Side-chain edits in a minibinder against hydroxyacylglutathione hydrolase GloC

The site on the bacterial hydroxyacylglutathione hydrolase GloC posed a problem of mixed chemistry. It consisted mostly of loops, in which a phenylalanine and two prolines lay among histidines, charged side chains and exposed backbone. A binder had to cover the nonpolar patches without leaving buried polar groups unpaired. All structures and binding outcomes described here were computed, and none was measured in an assay.

Target sequence: MQVYRDGALRLVRVGPLGAFANNAYVVADEASGEAAIVDMPAEGEKLLAAVEGLRVVAILLTHTHPDHWASYRQVKAATGAPVYCHPAEEGMPRSQIDVPLADGQEIAVGRLRLRVLYTPGHTPGSCCFYIGRYLMSGDTLFPGGPGHSRTPADLQQEIASITGKLYLLPDETIVLPGHGEGTTIGQSKREYAVFASRPHPPDLCGDVLWEQS

Starting binder sequence: GSGGSGDDEEEEEAELQEQKKILGLRADYLIDLAQRLARKSEKKRGELEKLDAIAERLYANRKKFTAEELEEATRILNLIEARIIELIEEIKKE

A model of the two together, with the target as the first chain:
């Protein structure tokens, strides 16, 4: 597990989890003992161990690919917390989503406030969550480039989300993705500058790396 | 038109359409995963390509499924997912 601390904020990366090596995140206000969970991949018992002694007030889904909510039943039953997801997501039953996410929404965790960034492209309802100097990016942004896109239109939407929202954040913002290691907004912008300096085929999509596409 | 009977049919059709969308998104996800894994493991490529082909057929036919066919398609996707999970573990041991 990796732990970040800023004042009352404690942010924990729980992962890799399951066969897909997912990351989940715990965002805790240490002053109040309240927490939010970001994504519910497999091995939900490890996620529940990470919130032991905390009151989980929200479960936030970045998107609804199956690996990101694989432990839904276990985590929902144990915490009783409302599940937040963007209404454009179609990968899980709407009856299992308690609260719709919206762009610019603030979610309270004790005195902490997470800001929702609606960042479609990887999926129609992909969201990122921003707090302090941390961005939980799900599968929208990774070290080296954007998350996987199924179509060229999805890639263009994802690029617009990244450049129009994520790259407006301070350069030192730590990017905490849904899989693997993190990066910073500054590092990602430097990589993107290479991509932006070159022509690209109109059918580009899939696994794009800023510096190698 | 009809009141009670028409409302029940609209709800059943809406639920069926939601299930078809979910199946399509699951199939898309598993297709993509199988293709990416097939590029990582020559040893497992043949089986992953077969799983991909099955998932692609389910995706292609999803809009035409009856409720019964959709239940069967869901069971098939569950088996595909379970096998892919096993293959991921086997690839790690390569």
């Amino acid at each position: 597990m990796q732990v970040y601390r800023d004042g009352a904020l404690r942010l924990v990366r729980v992962g890799p989890l399951g066969a897909f090596a997912n990351n989940a995140y715990v965002v805790a206000d240490e002053a109040s003992g309240e927490a939010a969970i970001v994504d519910m991949p497999a091995e939900g018992e490890k996620l529940l161990a990470a919130v032991e002694g905390l009151r989980v007030v929200a479960i936030l889904l970045t998107h609804t690919h199956p690996d990101h909510w694989a432990s839904y039943r276990q985590v929902k039953a144990a915490t009783g917390a409302p599940v937040y997801c963007h209404p454009a997501e179609e990968g899980m039953p709407r009856s299992q989503i308690d609260v719709p996410l919206a762009d610019g929404q603030e979610i309270a965790v004790g005195r902490l406030r997470l800001r929702v960034l609606y960042t479609p492209g990887h999926t129609p309802g992909s969201c990122c969550f921003y707090i302090g100097r941390y961005l939980m990016s799900g599968d929208t942004l990774f070290p080296g480039g954007p998350g996987h896109s199924r179509t060229p239109a999805d890639l263009q939407q994802e690029i617009a989300s990244i450049t129009g929202k994520l790259y407006l954040l301070p350069d030192e913002t730590i990017v905490l993705p849904g899989h693997g290691e993190g990066t910073t907004i500054g590092q990602s912008k430097r990589e993107y500058a290479v991509f932006a300096s070159r022509p690209h085929p109109p059918d580009l999509c899939g696994d794009v790396l800023w510096e190698q596409s | 038109g009809s009141g009670g009977s028409g409302d029940d049919e609209e709800e059943e059709e809406a639920e069926l359409q939601e299930q078809k969308k979910i199946l399509g998104l699951r199939a898309d996800y598993l297709i993509d995963l199988a293709q990416r894994l097939a590029r990582k493991s020559e040893k497992k490529r043949g089986e992953l390509e077969k799983l991909d082909a099955i998932a692609e057929r389910l995706y292609a036919n999803r809009k035409k499924f009856t409720a019964e066919e959709l239940e069967e398609a869901t069971r098939i996707l569950n088996l595909i997912e379970a096998r892919i999970i096993e293959l991921i573990e086997e690839i790690k041991k390569e």

The 94-residue binder met the target mainly through helix 1, while I85 and I88 of its helix 3 rested on target A19 and F20. Each variant was made from, and compared with, the best design up to that point, called the template.

The edit I22Y replaced a helix 1 isoleucine that lay against target G91, M92 and P93. Under this edit, predicted affinity moved sharply downward, and I22 was kept. The tyrosine could not be placed reliably, so a poor fit of its ring against the loop was only a tentative explanation.

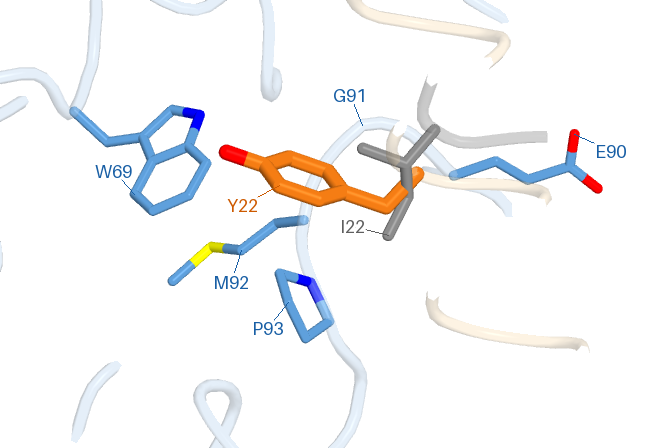
The I22Y edit near target W69, E90, G91, M92 and P93, with the old side chain in gray, the new one in orange and target residues in blue. Here and below, any dashes link polar atoms that lie close in one sampled model; the discussion ignores those that don't recur across predictions.

One turn along the helix, L25T put a small hydroxyl-bearing residue in place of a leucine that touched target E90. In its presence, modelled binding appeared greatly enhanced, and this variant became the template. T25 sat against target H65 and G91 and hydrogen-bonded to the G91 backbone. Binder I22 gained a backbone hydrogen bond with target E90, and binder D28 a hydrogen bond to target H65. The shorter side chain probably let the helix settle against the loop. This apparently outweighed the approach of binder D32 to the like charge of target D207 and the loss of three polar links, from binder K21, Y29 and D32 to target E90, D67 and H148, respectively.

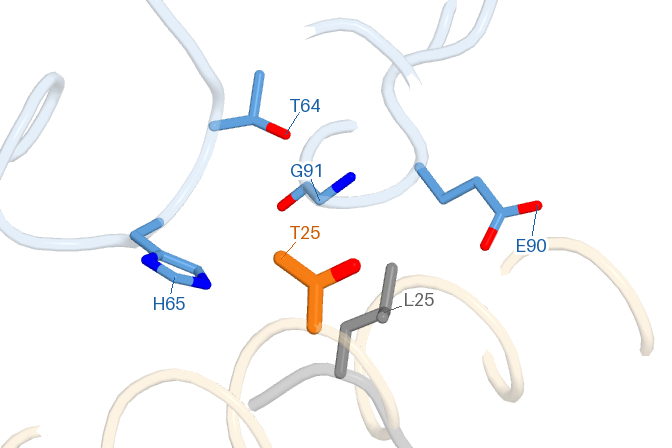
The L25T edit beside target T64, H65, E90 and G91.

T25M exchanged that threonine, with its contacts to target H65 and G91, for a long, flexible residue. The variant was predicted to associate less readily than the template and was set aside. M25 reached target E90, G91 and T123 but lacked the H65 contact and the hydrogen bond. Together with the leucine result, this suggested that the position suited a short polar side chain.

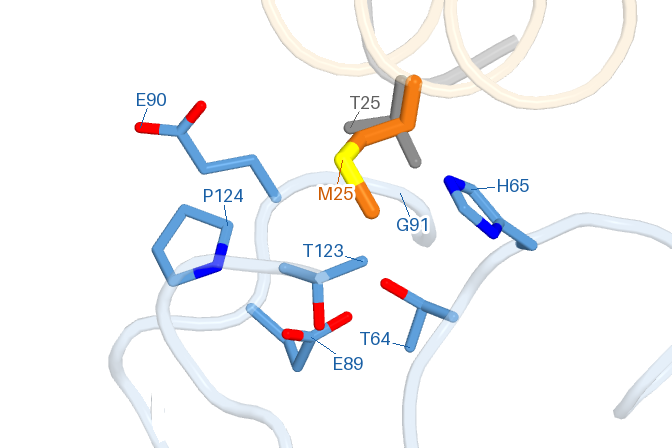
The T25M edit among target residues including H65, E90, G91 and T123.

Farther along helix 1, R39A truncated an arginine that lay against target D207 and formed a salt bridge with it. With alanine there, the complex was expected to be less stable, so R39 stayed. A39 made no lasting contact with the target, and a new contact between binder R36 and target D207 apparently did not compensate.

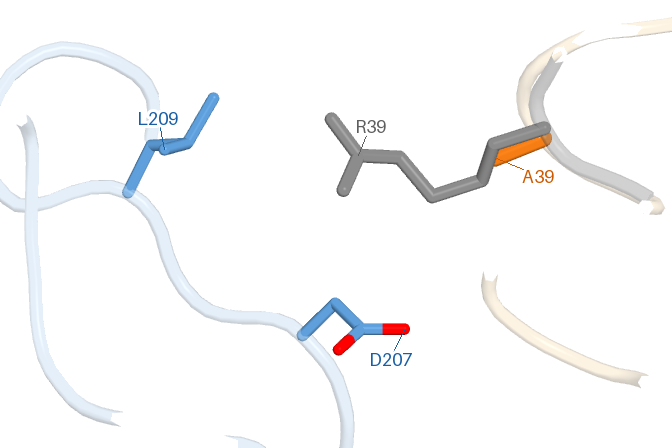
The R39A edit with target D207 and L209.

At the other end of the contact face, E18Y replaced a helix 1 glutamate that touched target P93 and hydrogen-bonded to the backbone of target R94. The computed interface was far worse than the template's, and the edit was dropped. Y18 instead touched target E90 and R94 and bonded to the M92 backbone, while binder I22 lost contact with target P93. The ring may have disturbed the fit along this loop, at a cost that polar contacts gained elsewhere did not repay.

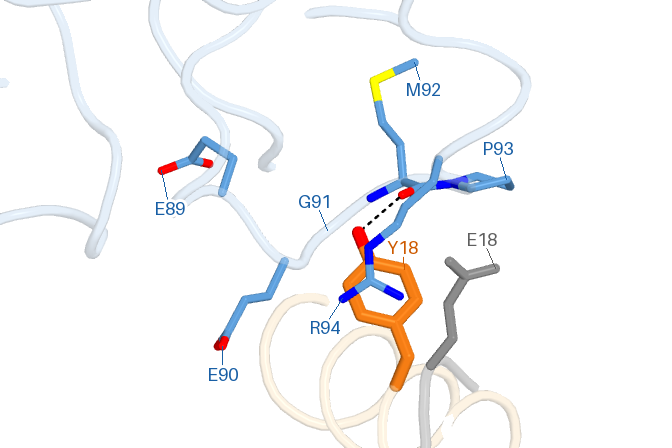
The E18Y edit along the target segment from E89 to R94.

I22W introduced the largest aromatic residue where isoleucine had covered target G91, M92 and P93 and shared a backbone hydrogen bond with target E90. Predicted affinity went down steeply, and the template was retained. W22 touched the same three residues, but the backbone bond disappeared, as did the hold of binder E18 on target P93 and R94 and the salt bridge of binder R39. Like tyrosine, tryptophan was probably too bulky to let the helix lie close.

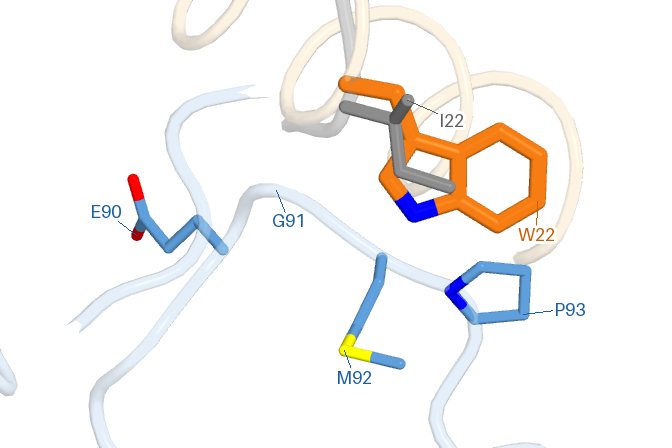
The I22W edit facing target E90, G91, M92 and P93.

D32S removed the charge from a helix 1 aspartate that touched target H148 and lay near the similarly negative target D207. Under this edit, predicted affinity barely moved, and D32 was kept. S32 still touched H148. Binder Y29 and R36 gained polar links to target D67 and D207, while binder Q35 lost its hydrogen bond to H148, changes that may have offset one another.

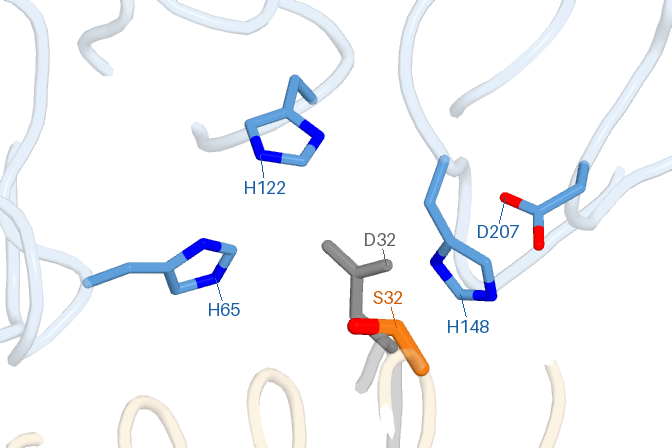
The D32S edit near target H65, H122, H148 and D207.

D32N replaced the same aspartate, beside target H148 and D207, with a neutral amide of similar size. Modelled binding appeared essentially unaffected, and the template stood. N32 hydrogen-bonded to H148, and binder R36 paired with D207. That neither neutral residue helped suggested that charge repulsion here cost little.

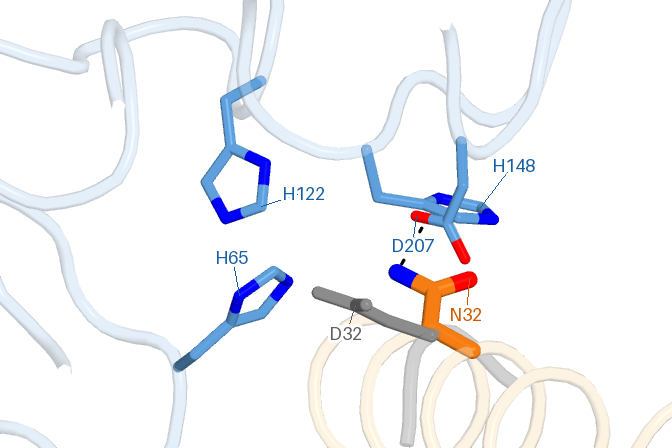
The D32N edit with target H65, H122, H148 and D207.

L33I changed the branching of a helix 1 leucine that rested on target F20. The variant was predicted to associate more readily and became the template, now carrying L25T/L33I. I33 also rested on F20, and binder R39 lost its salt bridge to target D207. A better fit against the phenyl ring was possible, but the contacts did not explain the gain.

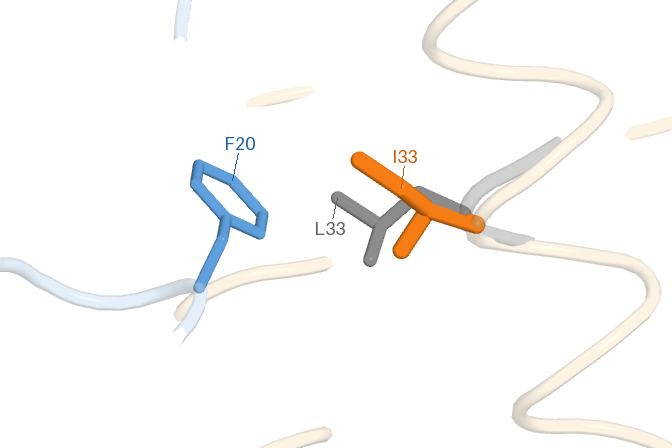
The L33I edit next to target F20.

K21N shortened and neutralized a helix 1 lysine that lay against target E90. With asparagine there, the complex was expected to be about as stable as before, and the edit was not adopted. N21 kept the E90 contact, and binder R36 paired with target D207. The lysine formed no salt bridge in this template, which may explain why its charge was dispensable.

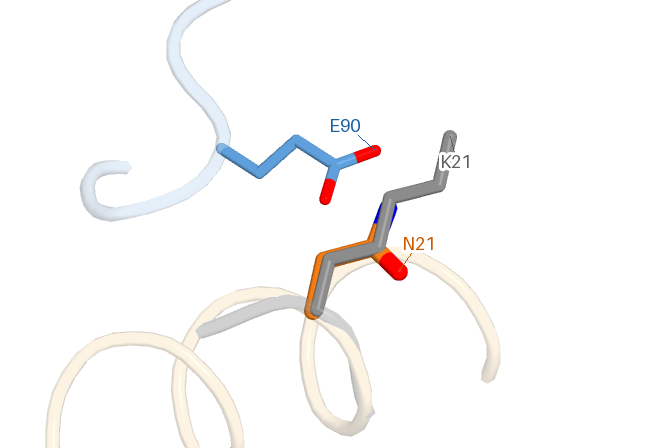
The K21N edit beside target E90.

D32E lengthened the aspartate that touched target H148 and now lay near both target D139 and D207. The computed interface was about equal to that of the template, which was retained. E32 stayed on H148 and near D207, with which binder R36 and R39 both formed salt bridges, while binder Q35 lost its bond to H148. The position seemed tolerant of varied polar residues.

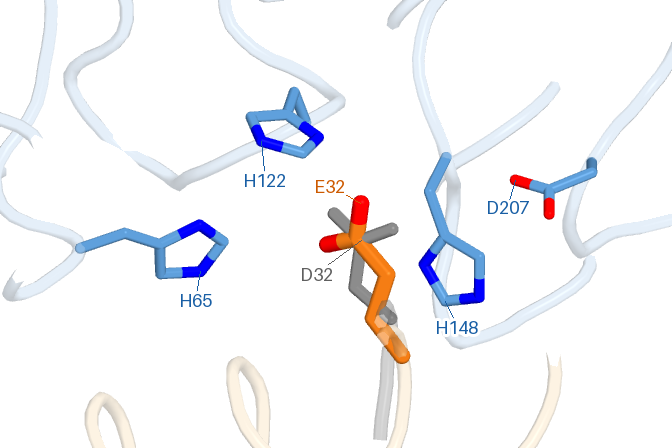
The D32E edit among target H65, H122, H148 and D207.

R39I put a branched nonpolar residue in place of the arginine that still touched target D207. Predicted affinity stayed about the same, and R39 was kept. I39 preserved the contact, and binder R36 supplied a salt bridge to D207. Comparison with alanine suggested that reaching the target mattered more here than charge, although the two edits were made on different templates.

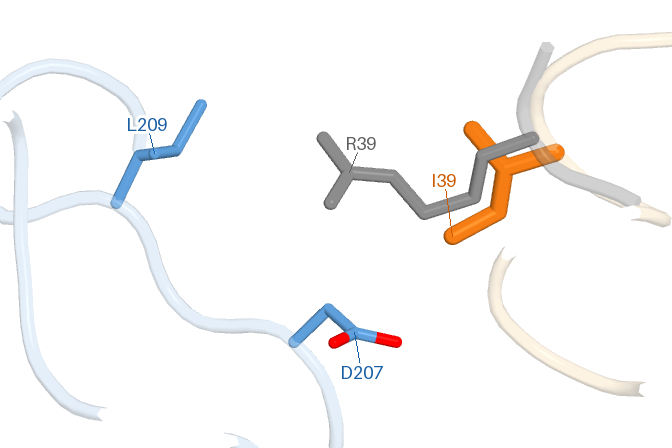
The R39I edit near target D207 and L209.

In helix 3, E81K reversed the charge of a glutamate that only grazed target F20. Under this edit, predicted affinity hardly moved, and the template was unchanged. K81 lay more fully against F20, and binder R39 regained its salt bridge. The position was probably too peripheral to contribute much.

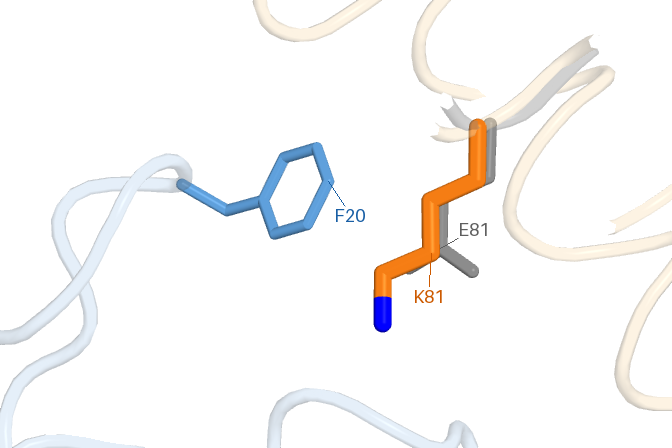
The E81K edit with target F20.

I33R placed a long, positively charged side chain where the helix 1 isoleucine met target F20. In its presence, modelled binding appeared largely unaffected, and I33 remained. R33 kept the F20 contact, formed salt bridges with target D67 and D139, and hydrogen-bonded to target H179. Binder I84 also reached F20. The cost of stripping water from the charged groups may have cancelled these additions.

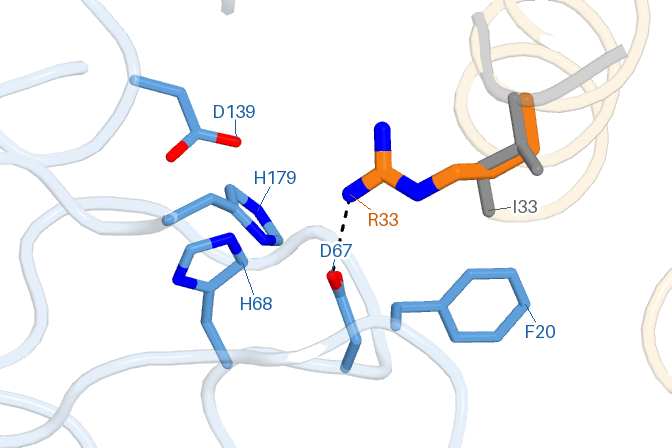
The I33R edit among target F20, D67, H68, D139 and H179.

R26K conserved the charge of a helix 1 arginine that only brushed target P66. The variant was predicted to associate about as readily as the template and was not carried forward. K26 made fuller contact with P66, and binder R39 paired with target D207, but neither change seemed to count for much.

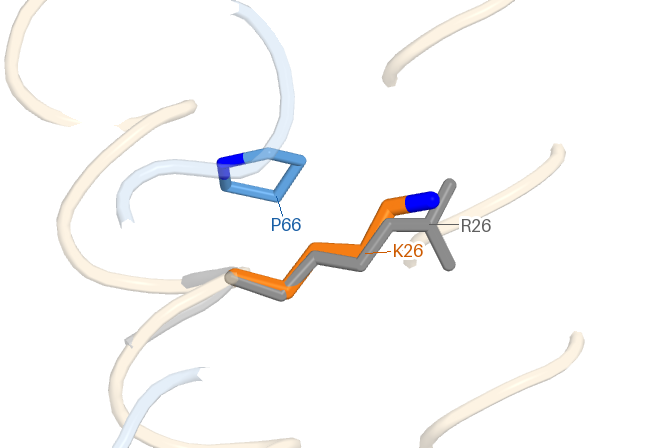
The R26K edit beside target P66.

The best design overall carried L25T/L33I. It was predicted to bind far better than the starting binder, and its interface was modelled with confidence.

Final binder sequence: GSGGSGDDEEEEEAELQEQKKILGTRADYLIDIAQRLARKSEKKRGELEKLDAIAERLYANRKKFTAEELEEATRILNLIEARIIELIEEIKKE

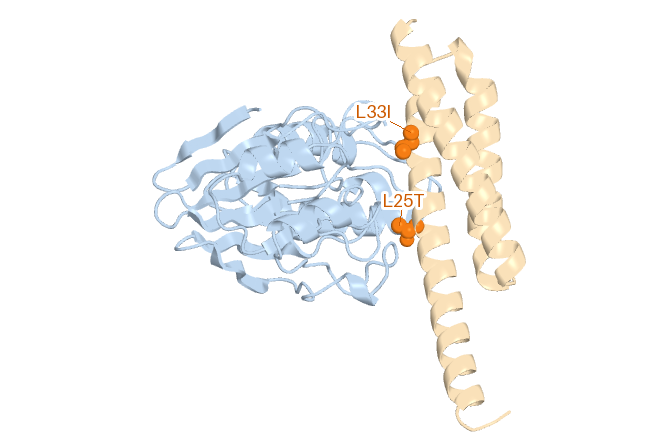
The whole final complex, with the target in pale blue, the binder in pale orange and the side chains changed by L25T/L33I as orange spheres.

The predictions favored a binder whose helix 1 lay close against the target segment from E90 to R94. That fit was best served by glutamate at binder position 18, isoleucine at 22 and threonine at 25. The T25 hydrogen bond was absent from the final model, so compactness may have mattered as much as the hydroxyl group. Aromatic replacements at 18 or 22, and leucine or methionine at 25, were the main choices to avoid.

Over target F20, the predictions preferred isoleucine to leucine at binder position 33, with arginine about equal to isoleucine. At binder position 39 they favored a side chain long enough to reach target D207, which alanine was not. Several unedited binder residues completed the interface: D28 and Y59 at target R150, Y29 across target F20 and H65 to D67, Q35 at target H148, and I85 and I88 on target F20. The edits tried at binder positions 21, 26, 32 and 81 made little difference, and additional salt bridges did not by themselves improve predicted binding.